The target is an LLM class flavin-dependent oxidoreductase from an unclassified Actinomadura, possibly just one domain of it, and the starting design is a 70-residue minibinder.

Target: MQSTPRLIMGGGSSRVLALAAQHADDISILPSLRSGRSGAHRSPEASLEAFHRKSQWVQQHAGPRWPTMNISTQVFFLHVGRDKSVYLDRIASKLPLPRHRLAESPLVLAGEVAEICDVIRGRQQLLGLNYLLIDHAHMHAFAPVVEALAAS

Starting design: PIRVAAYIRAPDGNEIYALFDDPDDPSRARDAQVQYSDGRPRPAREVRLDEDGDYVVTFEDGSEERYTPR

Backbone model:
């Protein structure tokens, strides 16, 4: 039935991302994996600026493939609901970003459903991120966002 | 359109990325892979959630790996 499985490639390095852009169906952009998977969110590459540079690098190497590619990242910090500011205060020590820049990190989604949808659409426009990897433990809380996104 | 998939963290530090999008078989995912704790990815033919709550990964060569979620 399925003749060619989709291949997700990616990581933090320029060389890996260039290879993924040229060969993979789906690309995952992450901060550098030098410190391991559990440490990726502690990298200064958690910033929006770092993701923007990686996205532009992928776009350059994908060339004509870019419009058809799925570009993903892993959402490490998820809060759906009220008290976004309280949540951001609680995770501030877990990211090497200034407090006022936490919510813009592509690793973070916090807020009410409509606000999160707006953030996701903005990241799609800016970075090409159109494929979100959500921790399986968070899928129940994230479901209203999935429903809202599917309406479009 | 925005796509959403689950990732699963295993106690050994490996991660599975899987899109459970088949309405006729919601316990099975195509477009899956394992990312090992050293960072290397391995594409998978399928991932299935079994009745014990474990994820069973089948690779293109037919080999299997079983993962209990964290």
């Amino acid at each position: 039935m399925q003749s060619t499985p989709r291949l997700i490639m990616g990581g933090g390095s320029s060389r890996v991302l260039a290879l993924a852009a040229q060969h993979a169906d789906d690309i995952s952009i992450l901060p550098s994996l030098r410190s391991g998977r559990s440490g990726a969110h502690r990298s200064p590459e958690a910033s929006l600026e770092a993701f923007h540079r990686k996205s532009q690098w992928v776009q350059q190497h994908a060339g004509p493939r870019w419009p058809t590619m799925n570009i993903s990242t892993q959402v490490f910090f998820l809060h759906v609901g009220r008290d976004k500011s309280v949540y951001l205060d609680r995770i501030a020590s877990k990211l090497p970003l200034p407090r006022h820049r936490l919510a813009e990190s592509p690793l973070v989604l916090a807020g009410e459903v409509a606000e999160i949808c707006d953030v996701i659409r903005g990241r799609q426009q800016l970075l090409g991120l159109n494929y979100l990897l959500i921790d399986h433990a968070h899928m129940h809380a994230f479901a209203p966002v999935v429903e809202a996104l599917a309406a479009s | 359109p925005i796509r959403v998939a689950a990732y699963i963290r295993a106690p050994d530090g490996n991660e599975i990325y899987a899109l459970f999008d088949d309405p006729d078989d919601p316990s099975r995912a195509r477009d899956a892979q394992v990312q090992y704790s050293d960072g290397r990815p391995r594409p998978a033919r399928e991932v299935r959630l079994d009745e014990d709550g474990d994820y069973v990964v089948t690779f293109e060569d037919g080999s299997e790996e079983r993962y209990t979620p964290r």

The binder's first strand pairs with a target strand, making backbone hydrogen bonds from binder R3, A5 and Y7 to the target stretch between N130 and H136. Alongside, binder I2 and V4 rest against mostly hydrophobic helical residues, while Q33, P43 and E60 reach the target's N-terminal segment. All structures and binding outcomes here come from a prediction model, not from measurement.

## Variant 1: positions 36, 43 and 60

The changes are Y to L at position 36, P to L at 43 and E to A at 60, and their predicted effect on binding is unfavorable. Binder P43 originally touches target L7, E60 touches target P5, and Y36 has no steady partner. The variant cannot be placed confidently, and no single change can be blamed.

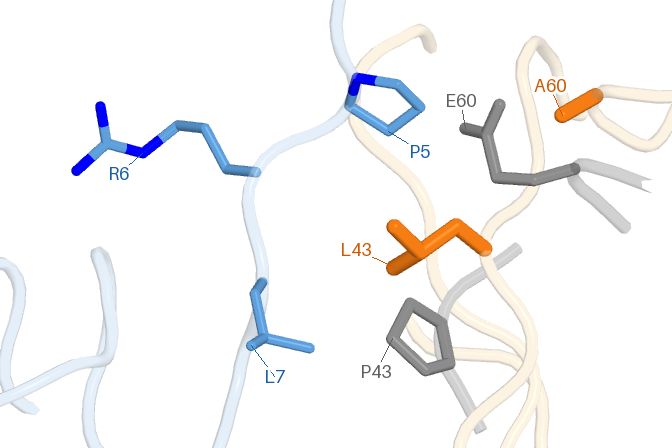
P to L at 43 and E to A at 60 near target P5, R6 and L7, with old side chains gray, new ones orange and target residues blue. Here and below, any dashes link polar atoms that lie close in one sampled model; the text counts only contacts that most of the models share.

## Variant 2: position 7

For Y to L at position 7, the computed call is better. Leucine keeps the backbone bonds to target I134 and H136 and the packing on Q74 and L133, giving up the tyrosine's packing on I134 and D135. Binder R9 gains a hydrogen bond to target Q74, and Q35 one to the backbone of target I8. A smaller side chain may let its neighbors settle closer. This becomes the running best.

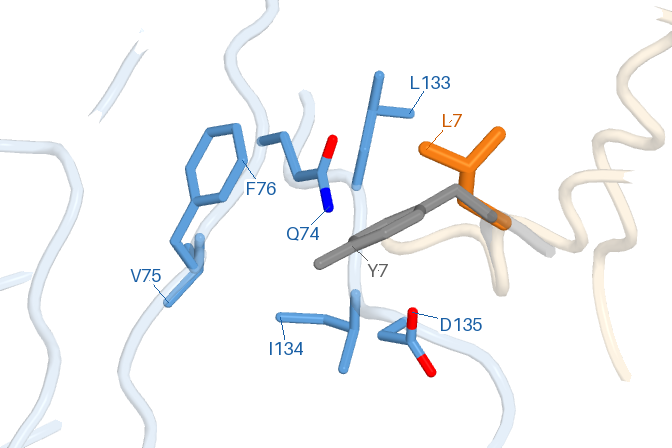
Y to L at 7, with target Q74, L133, I134 and D135.

## Variant 3: position 7

With L to F at position 7, the binder is predicted to bind less strongly. The ring recovers packing on target I134 and D135, and binder E15 gains a salt bridge to target R37, but Q33 and Q35 lose their hydrogen bonds to the target's N-terminal backbone. Perhaps an aromatic ring here shifts the binder unhelpfully. Leucine stays.

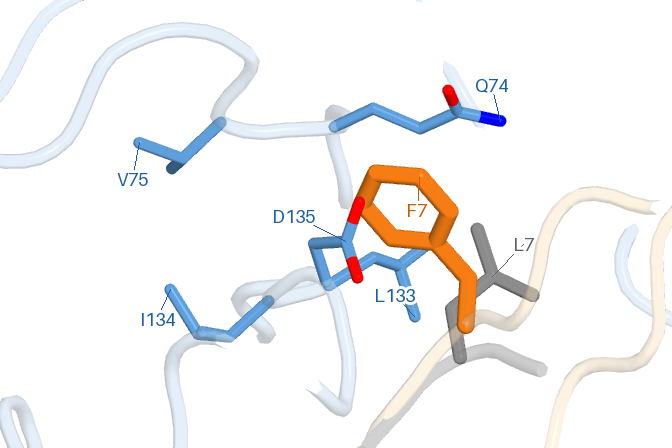
L to F at 7, with target Q74, L133, I134 and D135.

## Variant 4: position 27

According to the model, S to D at position 27 probably raises affinity. The serine in this loop has no steady partner, whereas aspartate touches target H140 and hydrogen-bonds to it. A carboxylate suits a histidine, and plausibly adds an anchor beyond the paired strands. Binder V4 also gains target L132, though Q35 loses its hydrogen bond. The change is carried forward.

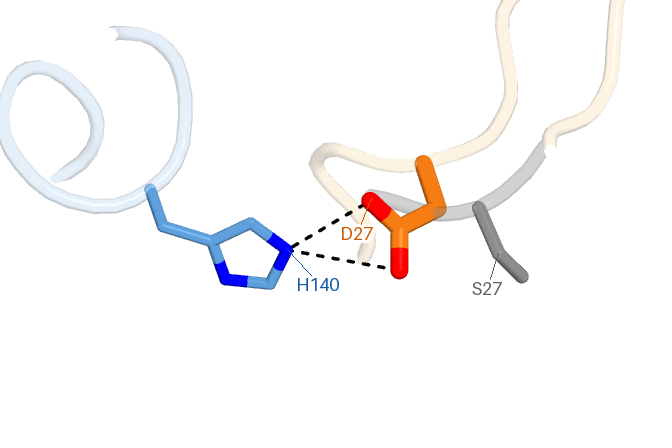
S to D at 27, with target H140.

## Variant 5: position 7

In prediction, the variant with L to A at position 7 may well bind far less tightly than the running best. Leucine lies against target Q74 while its backbone pairs with I134 and H136; with alanine, no reliable binding mode emerges. A methyl group is probably too little to support this end of the strand.

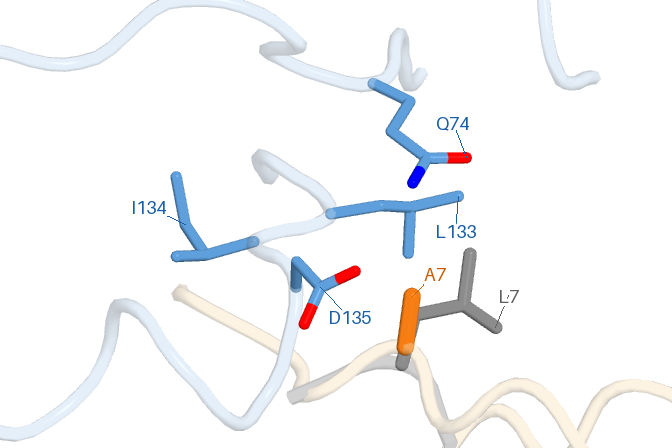
L to A at 7, with target Q74, L133, I134 and D135.

## Variant 6: position 33

Changing Q to E at position 33 has a strongly unfavorable predicted effect. This strand glutamine rests on target R6 and hydrogen-bonds to its backbone, while glutamate only grazes target R6 and I8. Binder F20 also loses target A143 and V146. An acid looks attractive beside arginine, but it lacks the amide's hydrogen-bond donor, which may matter more.

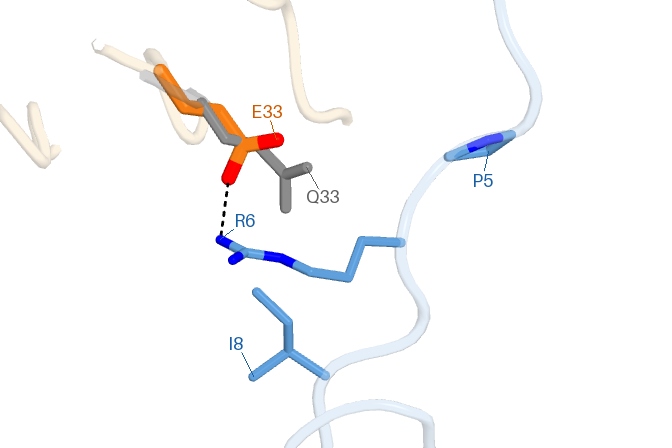
Q to E at 33, with target P5, R6 and I8.

## Variant 7: position 69

For P to K at position 69, the modelled verdict is far worse. Proline, in the binder's tail, leans on target H136; lysine instead forms a salt bridge with target D135. Meanwhile binder L7 loses its backbone bond to H136, and D27 lets go of target H140. The new charge pair seems a poor trade for those anchors.

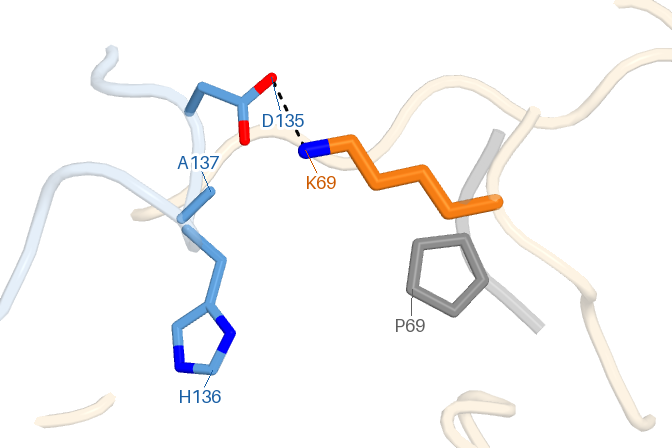
P to K at 69, with target D135, H136 and A137.

## Variant 8: position 7

Carrying L to F at position 7, now alongside D27, the binder is expected to bind far less strongly. Leucine's packing on target Q74 and its strand pairing give way to an uncertain placement. With tyrosine, phenylalanine and alanine all behind leucine, the site appears to prefer a medium aliphatic side chain.

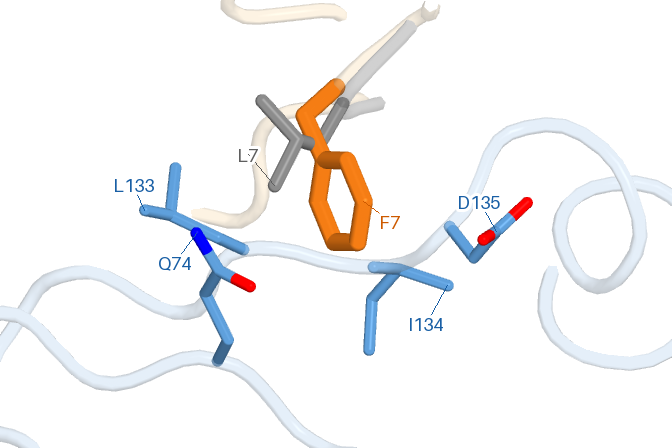
L to F at 7, with target Q74, L133, I134 and D135.

## Variant 9: position 33

The model suggests that Q to V at position 33 lowers affinity. Valine sits against target R6 and I8 but cannot make the glutamine's hydrogen bond to the R6 backbone, and binder L7 loses target Q74. Both replacements tried here give up that bond, which points to the amide as the useful feature.

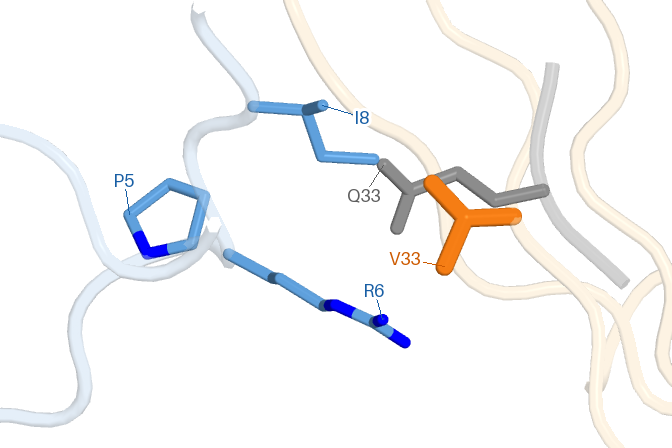
Q to V at 33, with target P5, R6 and I8.

## Variant 10: position 19

Taken alone, L to D at position 19 is predicted to bind more tightly than the running best. On the binder's second strand, leucine merely packs against target Y131, while aspartate hydrogen-bonds to it, presumably through the hydroxyl. That seems to outweigh a new close approach between the positive charges of binder R3 and target R6. D19 is kept.

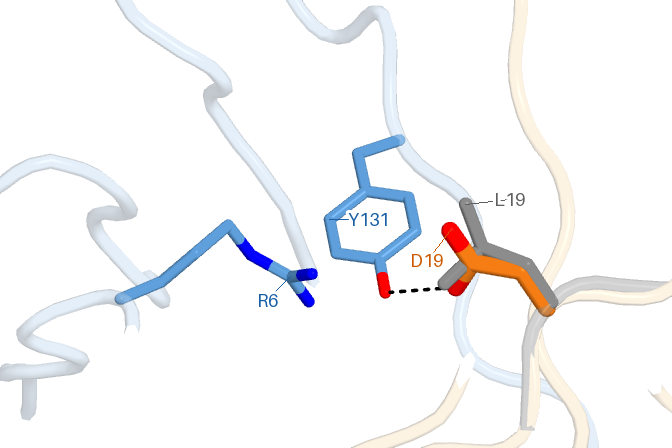
L to D at 19, with target R6 and Y131.

## Variant 11: positions 2, 19 and 23

Together, I to Y at position 2, D to R at 19 and P to Y at 23 have a very unfavorable computed effect. Binder Y2 keeps target I120 and Q124, trading L132 for R121 and L149. R19 loses the hydrogen bond to target Y131, and Y23 only brushes the helix where proline sat against target A143, V146 and E147. The larger side chains may fit poorly, but their effects cannot be separated.

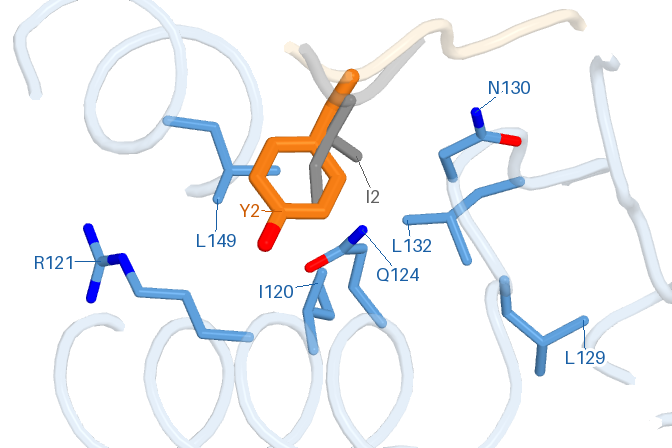
I to Y at 2, with target I120, R121, Q124, L132 and L149.

## Variant 12: position 37

For S to P at position 37, the prediction is much worse. Neither residue in this loop steadily touches the target, so direct contacts do not explain it. Binder D27 loses its packing on target H140, and binder R9 approaches the like-charged target R37. Proline may distort the loop and shift the binder.

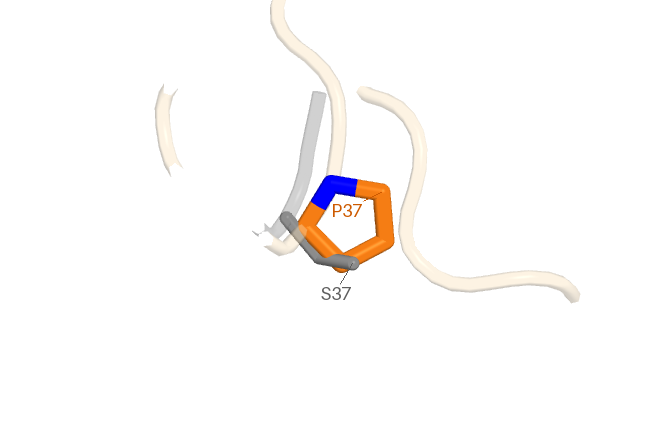
S to P at 37, with no target residue close enough to draw.

## Variant 13: position 51

With E to D at position 51, predicted binding strength is about unchanged. Neither acid makes a steady target contact from this loop, and the charge is conserved. The running best keeps glutamate.

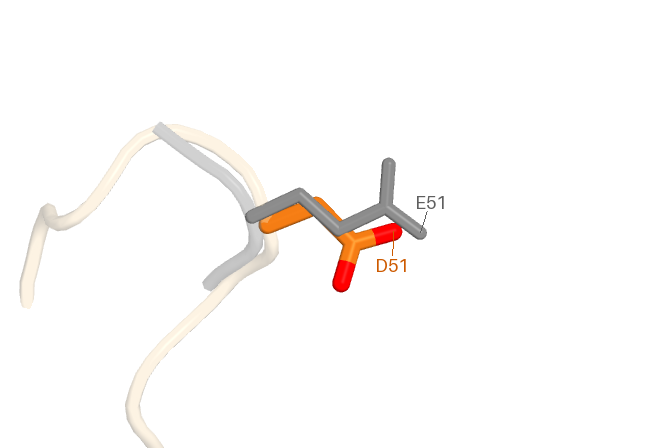
E to D at 51, with no target residue close enough to draw.

## Variant 14: positions 11, 14 and 67

By the model's estimate, P to A at position 11, N to T at 14 and Y to F at 67 together probably boost affinity. None has a steady target contact before or after. Elsewhere, binder P26 gains a backbone hydrogen bond to target H136 and L49 packs on that histidine, while A6 and P26 leave target M139. Binder R3 also moves away from target R6. The benefit looks indirect and cannot be assigned to one change; all three are carried forward.

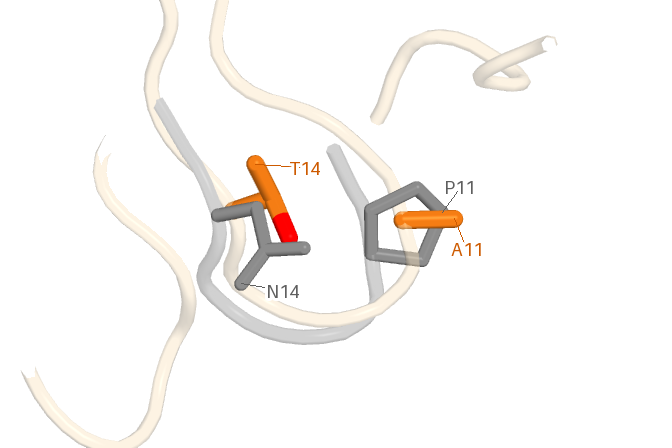
P to A at 11 and N to T at 14, with no target residue close enough to draw.

## Variant 15: position 4

The variant with V to E at position 4 is expected to bind far less tightly than the running best. Valine nestles among target L132, M139, F142 and V146, and glutamate retains only V146. Binder D19 also loses its bond to target Y131. The likely cause is the cost of putting a charge into a hydrophobic pocket.

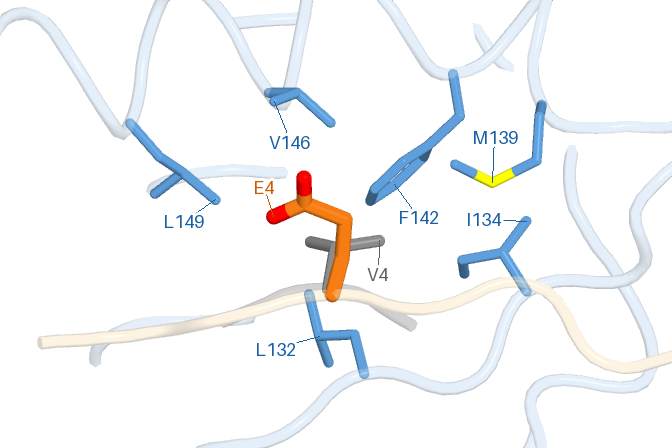
V to E at 4, with target L132, M139, F142 and V146.

## Variant 16: position 19

Changing D to E at position 19 has essentially no predicted effect. Glutamate preserves the hydrogen bond to target Y131 and adds some packing against it, so either acid seems to serve. Aspartate stays.

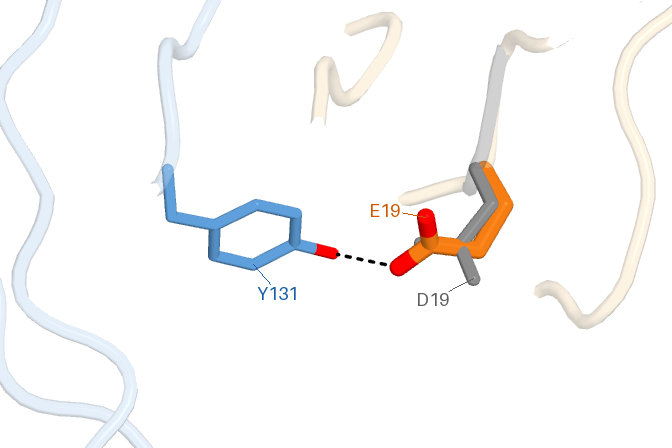
D to E at 19, with target Y131.

## What this target wants

The best design overall is variant 14, carrying L7, A11, T14, D19, D27 and F67. It is predicted to bind far better than the start, with a confidently modelled interface.

Final design: PIRVAALIRAADGTEIYADFDDPDDPDRARDAQVQYSDGRPRPAREVRLDEDGDYVVTFEDGSEERFTPR

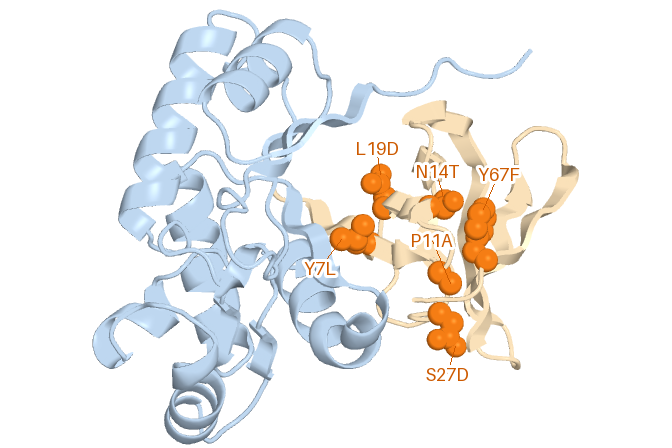
The final complex, target pale blue and binder pale orange, with side chains that differ from the start as orange spheres.

The predictions favor a binder strand, positions 3 to 7, paired with the target backbone from N130 to H136. They favor valine at binder position 4, in the hydrophobic pocket around target F142, and leucine at 7, beside target Q74. Binder I2, F20 and P23 cover the adjoining helices, though none was tested alone.

Around that core, the model prefers polar partners: an acid at 19 for target Y131, aspartate at 27 for target H140, and glutamine at 33 for the backbone of target R6. Target H136 is a hub, met by binder residues including L7, P26, L49 and Y55.

The predictions argue against a negative charge at 4, an aromatic or very small residue at 7, losing the amide at 33, proline at 37, and lysine at 69, whose salt bridge comes with the loss of established hydrogen bonds.